Fitting a small helical binder to a GntR-type protein

An arginine stands on a loop at this binding site, a long, positively charged side chain beside a patch of leucines, isoleucine and phenylalanines. It belongs to the target, an HTH GntR-type domain-containing protein from Vibrio nigripulchritudo. All structures and binding effects described here are predicted by computation, and none has been measured.

Target sequence: MNQKATTNISEQLFIKETVEHAIKKQRLKPGQLLLEPPLAKIFNTDRASIKRVLELLQQQGLVVKHEGRGYLVSWPECDKINPIRIALSEDMFLRDDPVFVFNE

Starting binder, 85 residues: SEEDEILFAQLEIILIVFDALKKKAKKLGLGDDKIINQIDSMDELIEEVLEGNLPDKAEEVMEDAMKLIGKVKTKLAAAAESSHQ

A model of the two together, with the target as the first chain:
């Protein structure tokens, strides 16, 4: 059973959101190493799809390329300096509707 | 250690993958299937490893979790094809 490239795009978005969610909820911590082969196995996809996801996350500043292999989860630059900003950012990512107002 | 950090990152991602797989299974009418209980049991083992309670079992839990992901995805694919014809 095989899936086409368009299905891979949908899978790539799921993978990206899963890893992004894990990082932003701090289940994945700065300094943790993400390797392409284990991730491809977890998501049952090819290495190219995982590499593309990791490159997108790097563009967002959530991971950085590790010398020789994989990517490291990045420390958010302002987490220690701006805890209020982190709380507001977390609330925005937990909502499906970006116009939904969280009053607290 | 580096190997432990890599393993723990993978286990954290697997917990989120299992949550997504359970949601898909329920959408396909498999909410009462044994795979739901198998996922819940695996989630508990993964949490114990992440808490440091099963340090000697971390690789075994990782291997078993990977196998369960494959089993669940195969079952979900079969269920989707049956409804698709």
């Amino acid at each position: 059973m095989n899936q086409k490239a368009t299905t891979n795009i949908s899978e790539q978005l799921f993978i990206k959101e899963t890893v992004e969610h894990a990082i932003k909820k701090q289940r994945l911590k700065p300094g943790q190493l993400l390797l392409e082969p284990p991730l491809a196995k977890i998501f049952n996809t090819d290495r190219a799809s995982i590499k593309r996801v990791l490159e997108l996350l790097q563009q967002q500043g959530l991971v950085v390329k590790h010398e020789g292999r994989g990517y490291l989860v990045s420390w958010p630059e302002c987490d220690k300096i701006n805890p209020i900003r982190i709380a507001l950012s977390e609330d925005m990512f937990l909502r499906d509707d970006p116009v939904f107002v969280f009053n607290e | 250690s580096e190997e432990d950090e890599i393993l723990f990152a993978q286990l954290e991602i697997i917990l989120i993958v299992f949550d997504a797989l359970k949601k898909k299974a329920k959408k396909l009418g498999l909410g009462d299937d044994k795979i739901i209980n198998q996922i819940d049991s695996m989630d508990e083992l993964i949490e114990e490893v992440l808490e440091g309670n099963l340090p000697d079992k971390a690789e075994e839990v990782m291997e078993d979790a990977m196998k369960l992901i494959g089993k669940v995805k195969t079952k979900l694919a079969a269920a989707a094809e049956s409804s698709h014809q």

The binder's first helix lies across the site, with Ile13 against the target's Leu28 and Phe43, and Glu12 paired with that arginine, Arg27. Its third helix meets the target around Lys41 and Ile42. Each variant is made from, and compared with, the best design so far, called the incumbent. Swaps always refer to binder residues.

What does Ile13Val, in the first helix, do? Result: it is predicted to be harmful, and the starting design stays. Valine keeps the contacts with the target's Leu28 and Phe43 and adds Leu39 and Ile42. It is a carbon smaller, however, and may fill this hydrophobic patch less snugly despite having more neighbours.

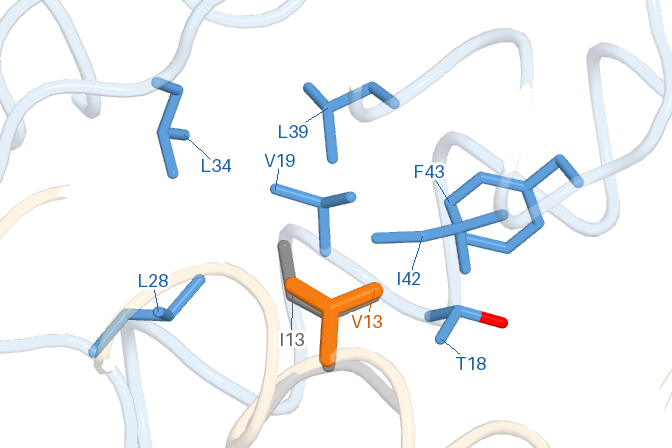
Ile13Val near the target's Leu28, Leu39, Ile42 and Phe43, with the old side chain gray, the new one orange and target residues blue. Throughout, dashed lines are the polar contacts of just the one model drawn; the text follows the consensus of the predictions, so the two can differ.

How do Lys73His, Ala77Ile and Glu81Lys fare together in the third helix? Result: the trio is predicted to be harmless but brings no gain, and is dropped. Lys73 hydrogen-bonds to the backbone of the target's Phe43, whereas histidine only grazes Asn44. Positions 77 and 81 have no lasting contact with the target before or after.

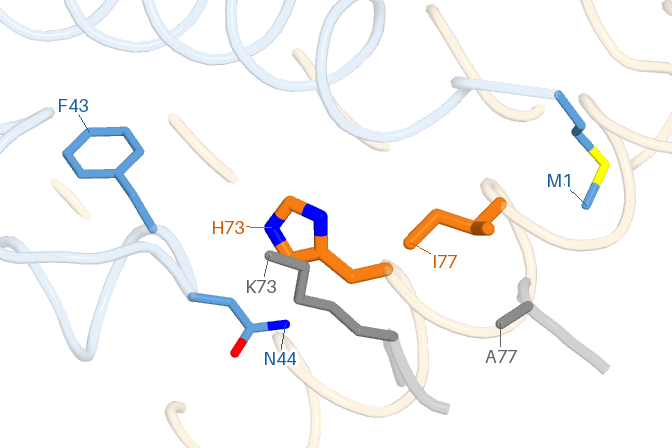
Lys73His and Ala77Ile with the target's Met1, Phe43 and Asn44.

What follows from Met62Phe, also in the third helix? Result: the modelled interaction gets much stronger, and this variant becomes the incumbent. Methionine makes no consistent contact, but the phenylalanine ring rests against the target's Lys41, whose long hydrocarbon stem suits a flat, nonpolar partner. The binder also shifts. Its Glu2, Glu5 and Ile6 gain contacts with the target's Leu33, Gln32 and Pro38 respectively, while Ile14 leaves Ile42 and Met66 leaves Lys41. The benefit may owe as much to this reseating as to the ring itself.

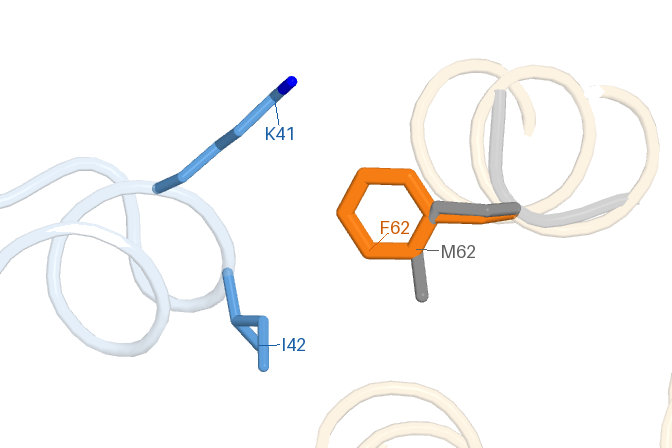
Met62Phe beside the target's Lys41 and Ile42, with the old binder laid onto the new pose.

Does Lys27Arg, late in the first helix, make a difference? Result: the modelled interaction is essentially unchanged, so lysine stays. Where lysine has no regular partner, arginine touches the target's Leu94 and hydrogen-bonds to its backbone. It also approaches the like-charged target Arg95, and the binder's Ile16 loses touch with Phe93, so gains and costs may cancel.

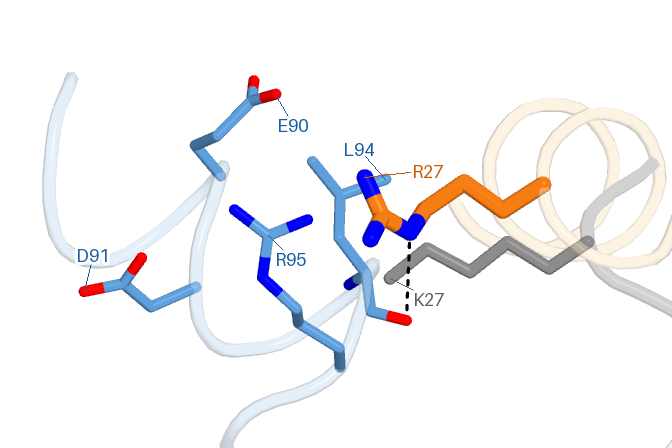
Lys27Arg with the target's Glu90, Asp91, Leu94 and Arg95.

What about Ile16Thr, midway along the first helix? Result: this swap is predicted to be helpful and joins Phe62 in the incumbent. Threonine retains isoleucine's contacts with the target's Thr18, His21, Ala22 and Phe93, and adds a hydrogen bond to Arg27. That arginine trades its salt bridges with the binder's Glu12 and Glu47 for one with Asp19 and a hydrogen bond to the Leu15 backbone. Asp19 also pairs with the target's Lys25. The gain may come from this rearranged network as a whole.

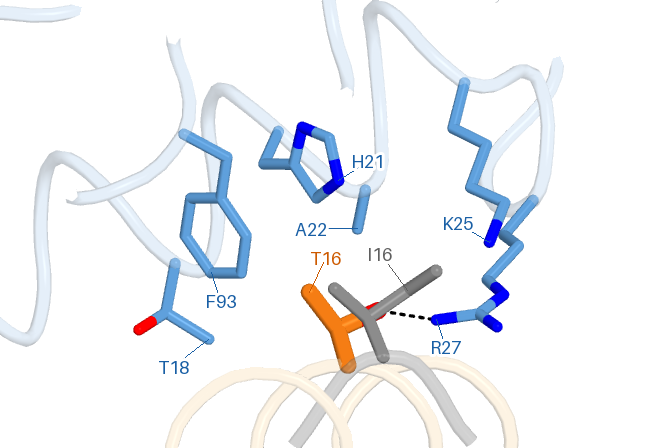
Ile16Thr among the target's Thr18, His21, Ala22, Lys25, Arg27 and Phe93.

How does the first helix take Gln10His, Thr16Val and Val17Leu at once? Result: predicted binding stays about level, and the set is not kept. Histidine exchanges glutamine's hydrogen bond to the target's Pro38 backbone for one to the Leu35 backbone. Valine, lacking a hydroxyl, loses the bond to the target's Arg27, and also leaves Phe93. Leucine reaches the target's Phe14 as well as Phe43. The pose moves too, and the individual effects cannot be separated.

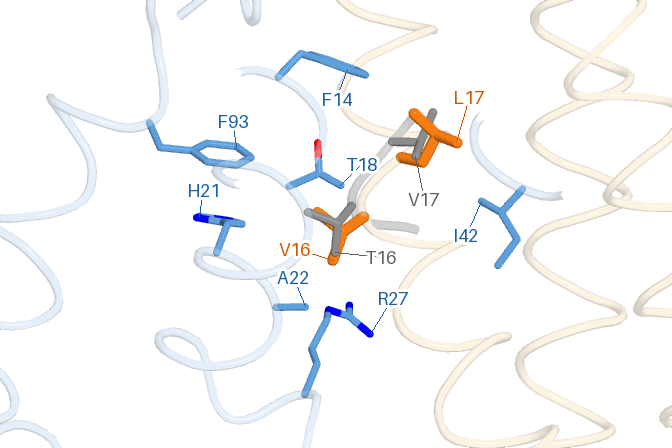
Thr16Val and Val17Leu with the target's Phe14, Thr18, His21, Ala22, Arg27 and Ile42.

What does Gln10His do alone? Result: it is predicted to be harmless, with no advantage, and Gln10 remains. Histidine still touches the target's Pro38 and Ile42, adds Leu34, Leu35 and Leu39, and again bonds to the Leu35 backbone. Both side chains are moderate in size, mostly uncharged and able to donate a hydrogen bond, which may make them interchangeable here.

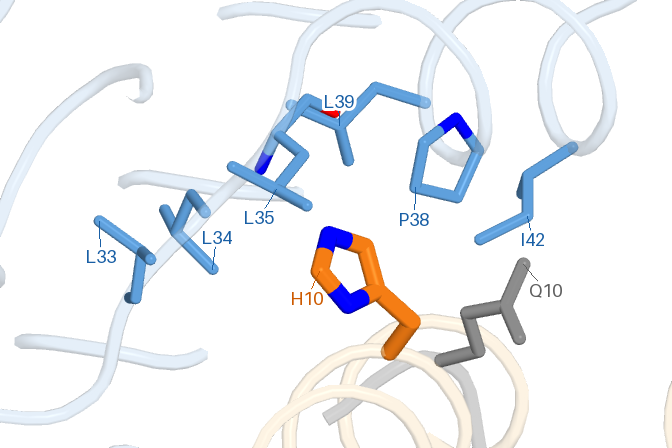
Gln10His with the target's Leu33, Leu34, Leu35, Pro38, Leu39 and Ile42.

How does Ile13Val fare now that Phe62 and Thr16 are present? Result: the modelled interaction again gets weaker, and isoleucine is retained. Valine keeps the target's Leu28, Ile42 and Phe43 as neighbours and adds Leu39, but the binder's Gln10 loses its bond to Pro38 and Phe62 moves from Lys41 to Ile42. The same outcome in two backgrounds suggests that isoleucine's extra bulk matters.

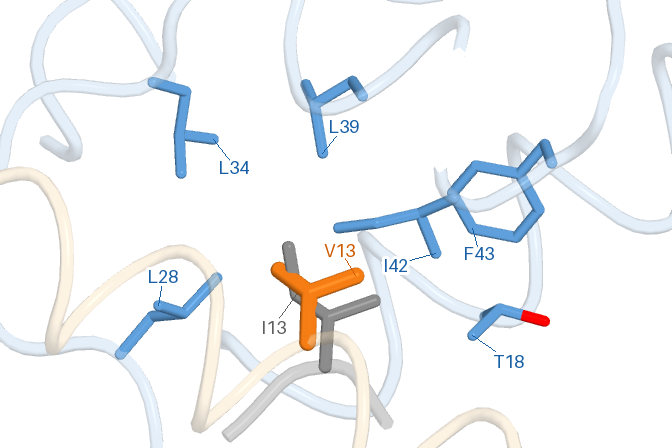
Ile13Val with the target's Thr18, Leu28, Leu34, Leu39, Ile42 and Phe43.

And Ile13Pro, at the same position? Result: it is predicted to be very harmful and is discarded. Isoleucine nestles against the target's Leu28, Ile42 and Phe43, while the proline variant cannot be placed reliably on the target at all. Proline has no backbone amide hydrogen and tends to kink helices, so it probably disturbs the main binding helix as well as removing bulk.

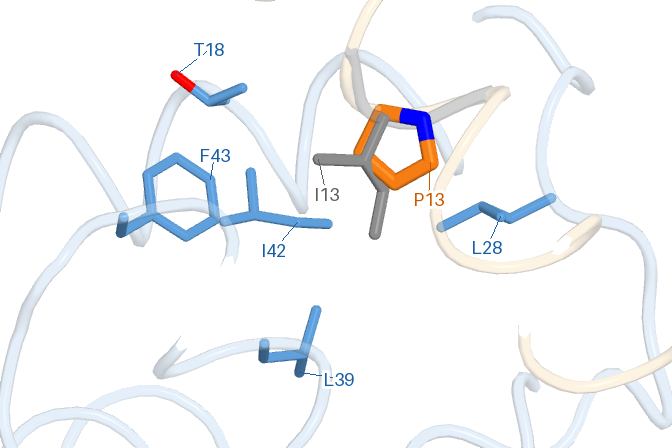
Ile13Pro laid onto the earlier design's pose, near the target's Thr18, Leu28, Leu39, Ile42 and Phe43.

What comes of Met66Asp in the third helix? Result: the modelled interaction weakens, so methionine stays. Aspartate forms a salt bridge with the target's Lys41 but gives up methionine's contact with Ile42, and the binder's Gln10 loses its bond to Pro38. An exposed charge pair, competing with water, probably cannot repay the lost hydrophobic cover.

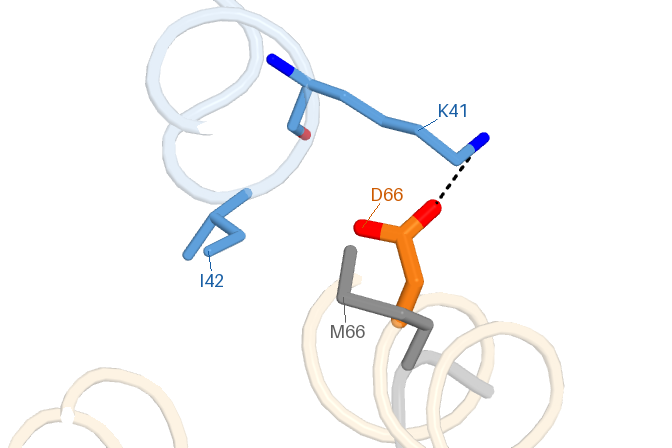
Met66Asp beside the target's Lys41 and Ile42.

What happens with Ala20Leu in the first helix? Result: the swap is predicted to be harmless, no more, and is not adopted. Alanine touches the target's Phe14 and Phe93, while leucine keeps Phe14 and reaches Glu17 and Thr18. The binder's Thr16, Lys23 and Lys27 lose contacts with the target's Phe93 and Arg95. There seems to be room for a larger residue, though leucine offers these new polar neighbours no hydrogen bonds.

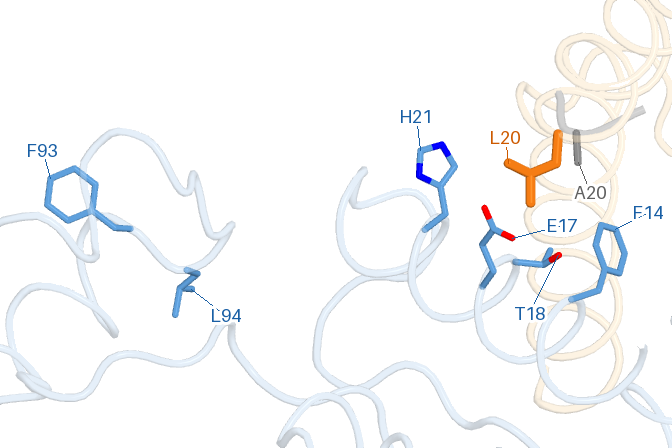
Ala20Leu with the target's Phe14, Glu17, Thr18, His21, Phe93 and Leu94.

How does Thr16Asp compare with the incumbent? Result: the modelled interaction gets far weaker, and Thr16 stays. The prediction finds no trustworthy binding arrangement, so there are no new contacts to read. Aspartate might seem a natural partner for the target's Arg27, but threonine sits close against Thr18, His21, Ala22 and Phe93. Burying a charge there is probably costly, and aspartate is also a poor helix former.

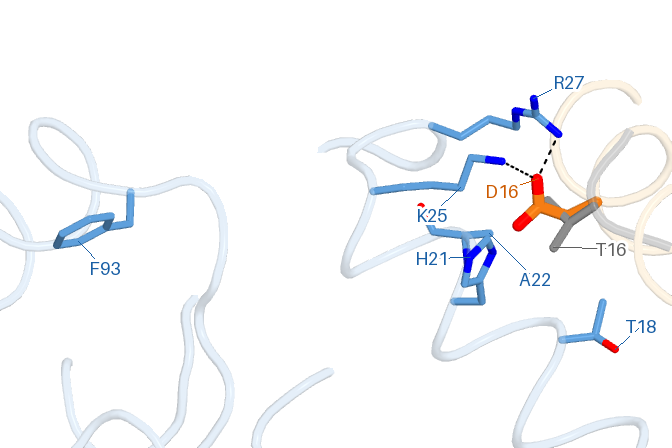
Thr16Asp with the target's Thr18, His21, Ala22, Lys25, Arg27 and Phe93.

What is the effect of Leu15Phe, one position earlier? Result: this swap is predicted to be severely harmful and is left behind. Leu15 hydrogen-bonds to the target's Arg27 through its backbone, whereas phenylalanine leans on the arginine without that bond. The binder's Thr16 loses its own bond to Arg27, and Ile6 and Gln10 lose links to Pro38. The ring may crowd the arginine and nudge the helix out of place.

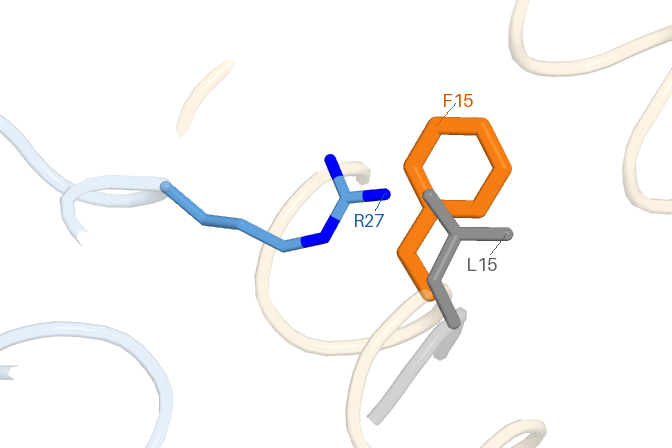
Leu15Phe beside the target's Arg27.

Where does Gln10Arg leave the design? Result: predicted binding is much weaker, and glutamine is kept. Arginine still touches the target's Pro38 and Ile42 but makes neither of the backbone hydrogen bonds seen with glutamine and histidine. An unpaired charge in a largely nonpolar spot is a plausible cause, since the contact changes alone look modest for so large a fall.

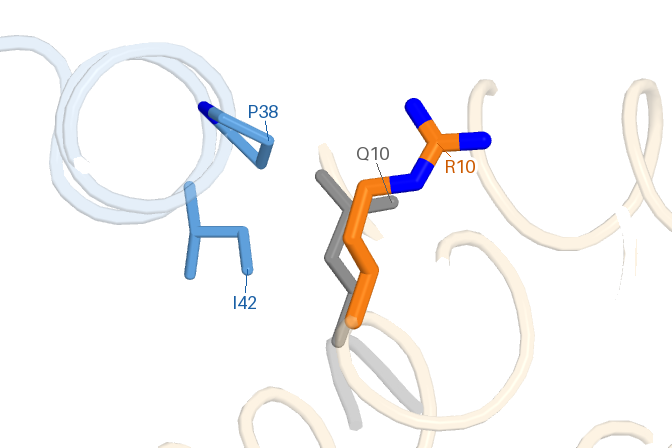
Gln10Arg beside the target's Pro38 and Ile42.

What does Lys27Tyr change? Result: very little in the modelled interaction, so the incumbent stands. In this background the binder's Lys27 hydrogen-bonds to the backbone of the target's Arg95, while tyrosine finds no lasting partner. With arginine also neutral here, the position looks peripheral.

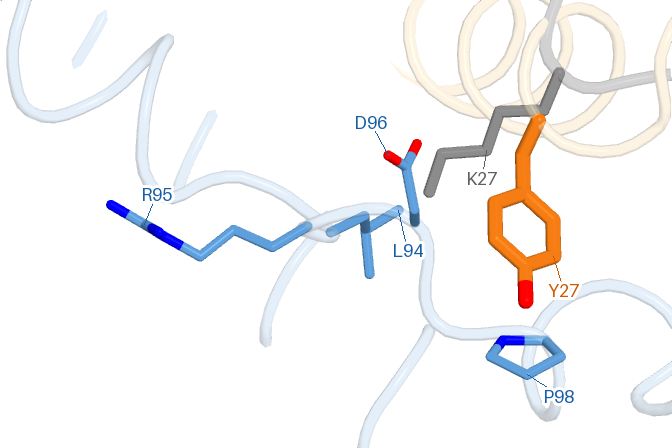
Lys27Tyr with the target's Leu94, Arg95, Asp96 and Pro98.

How do Thr16Val, Val17Leu and Ala20Arg perform together in the first helix? Result: the modelled interaction gets stronger, and all three enter the incumbent. Val16 keeps the target's Thr18 and Ala22 but gives up His21, Phe93 and the bond to Arg27, which returns to the binder's Glu12 and Glu47. Leu17 spans the target's Phe14 and Phe43. Arg20 lies along the target's Phe14, forms a salt bridge with Glu17 and hydrogen-bonds to Thr18, supplying polar partners that alanine and leucine cannot. The swaps at 16 and 17 brought no gain alongside His10, which points toward Arg20, but it is never tried alone and the credit belongs to the set.

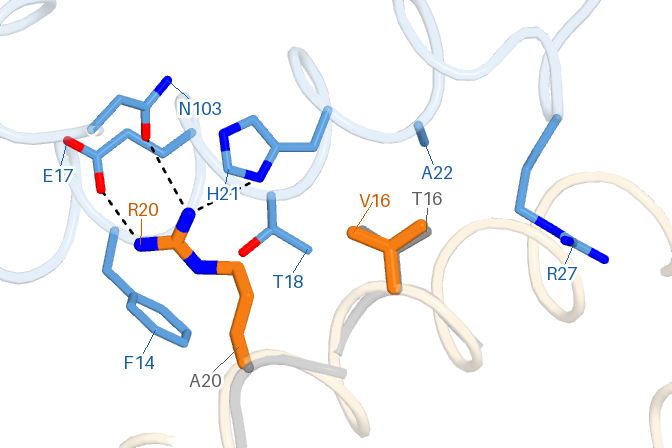
Ala20Arg and Thr16Val with the target's Phe14, Glu17, Thr18, His21, Ala22 and Arg27.

What does Val16Ile do in this setting? Result: it is predicted to be harmless without helping, and valine stays. Isoleucine keeps the target's Thr18 and Ala22 and also touches Arg27. Threonine's earlier edge over isoleucine arose with different neighbours, so the preference among these branched residues may depend on their surroundings.

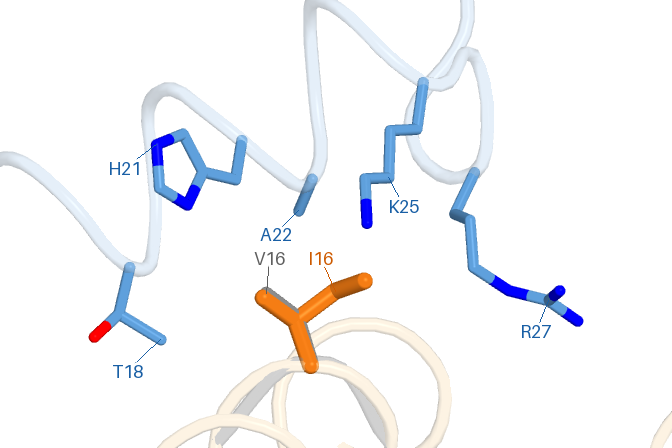
Val16Ile with the target's Thr18, His21, Ala22, Lys25 and Arg27.

The best design overall carries Met62Phe, Ile16Val, Val17Leu and Ala20Arg relative to the start. Its modelled interaction is far stronger than the starting design's, and its interface is predicted with confidence.

Final sequence: SEEDEILFAQLEIILVLFDRLKKKAKKLGLGDDKIINQIDSMDELIEEVLEGNLPDKAEEVFEDAMKLIGKVKTKLAAAAESSHQ

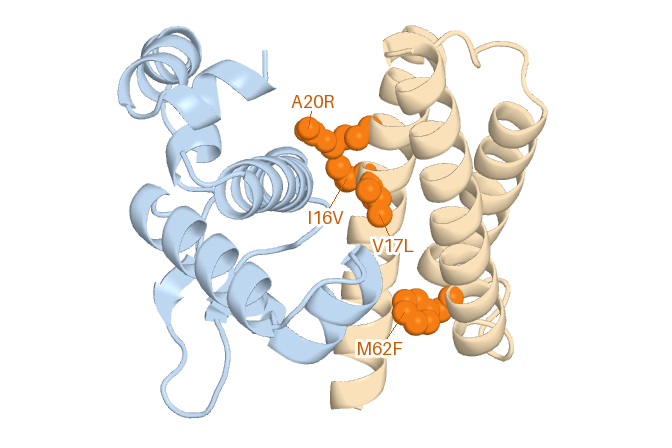
The whole final complex, with the target pale blue, the binder pale orange and the side chains that differ from the start as orange spheres.

For this target, the predictions favor an unbroken helix with a hydrophobic centre: isoleucine at binder position 13 against the target's Leu28, Ile42 and Phe43, and a branched, uncharged residue at 16 against Thr18 and Ala22. Position 10 suits glutamine or histidine, which can bond to the target's backbone. Leu17 and Arg20 are favored as a set with Val16, covering the target's Phe14 and pairing with its Glu17. On the third helix, Phe62 against the target's Lys41 gives the largest predicted gain, and Met66 covers Ile42. Around the rim, the binder's Glu12 and Glu47 pair with Arg27, and Glu63 with Lys41.

The predictions disfavor valine or proline at 13, an aromatic ring at 15, and the charges tried in largely nonpolar surroundings: arginine at 10 and aspartate at 16 or 66. The swaps at 27, 73, 77 and 81 offer little. Extra contacts alone promise no modelled gain, and the better guide is whether a side chain's size and polarity match the surface it meets.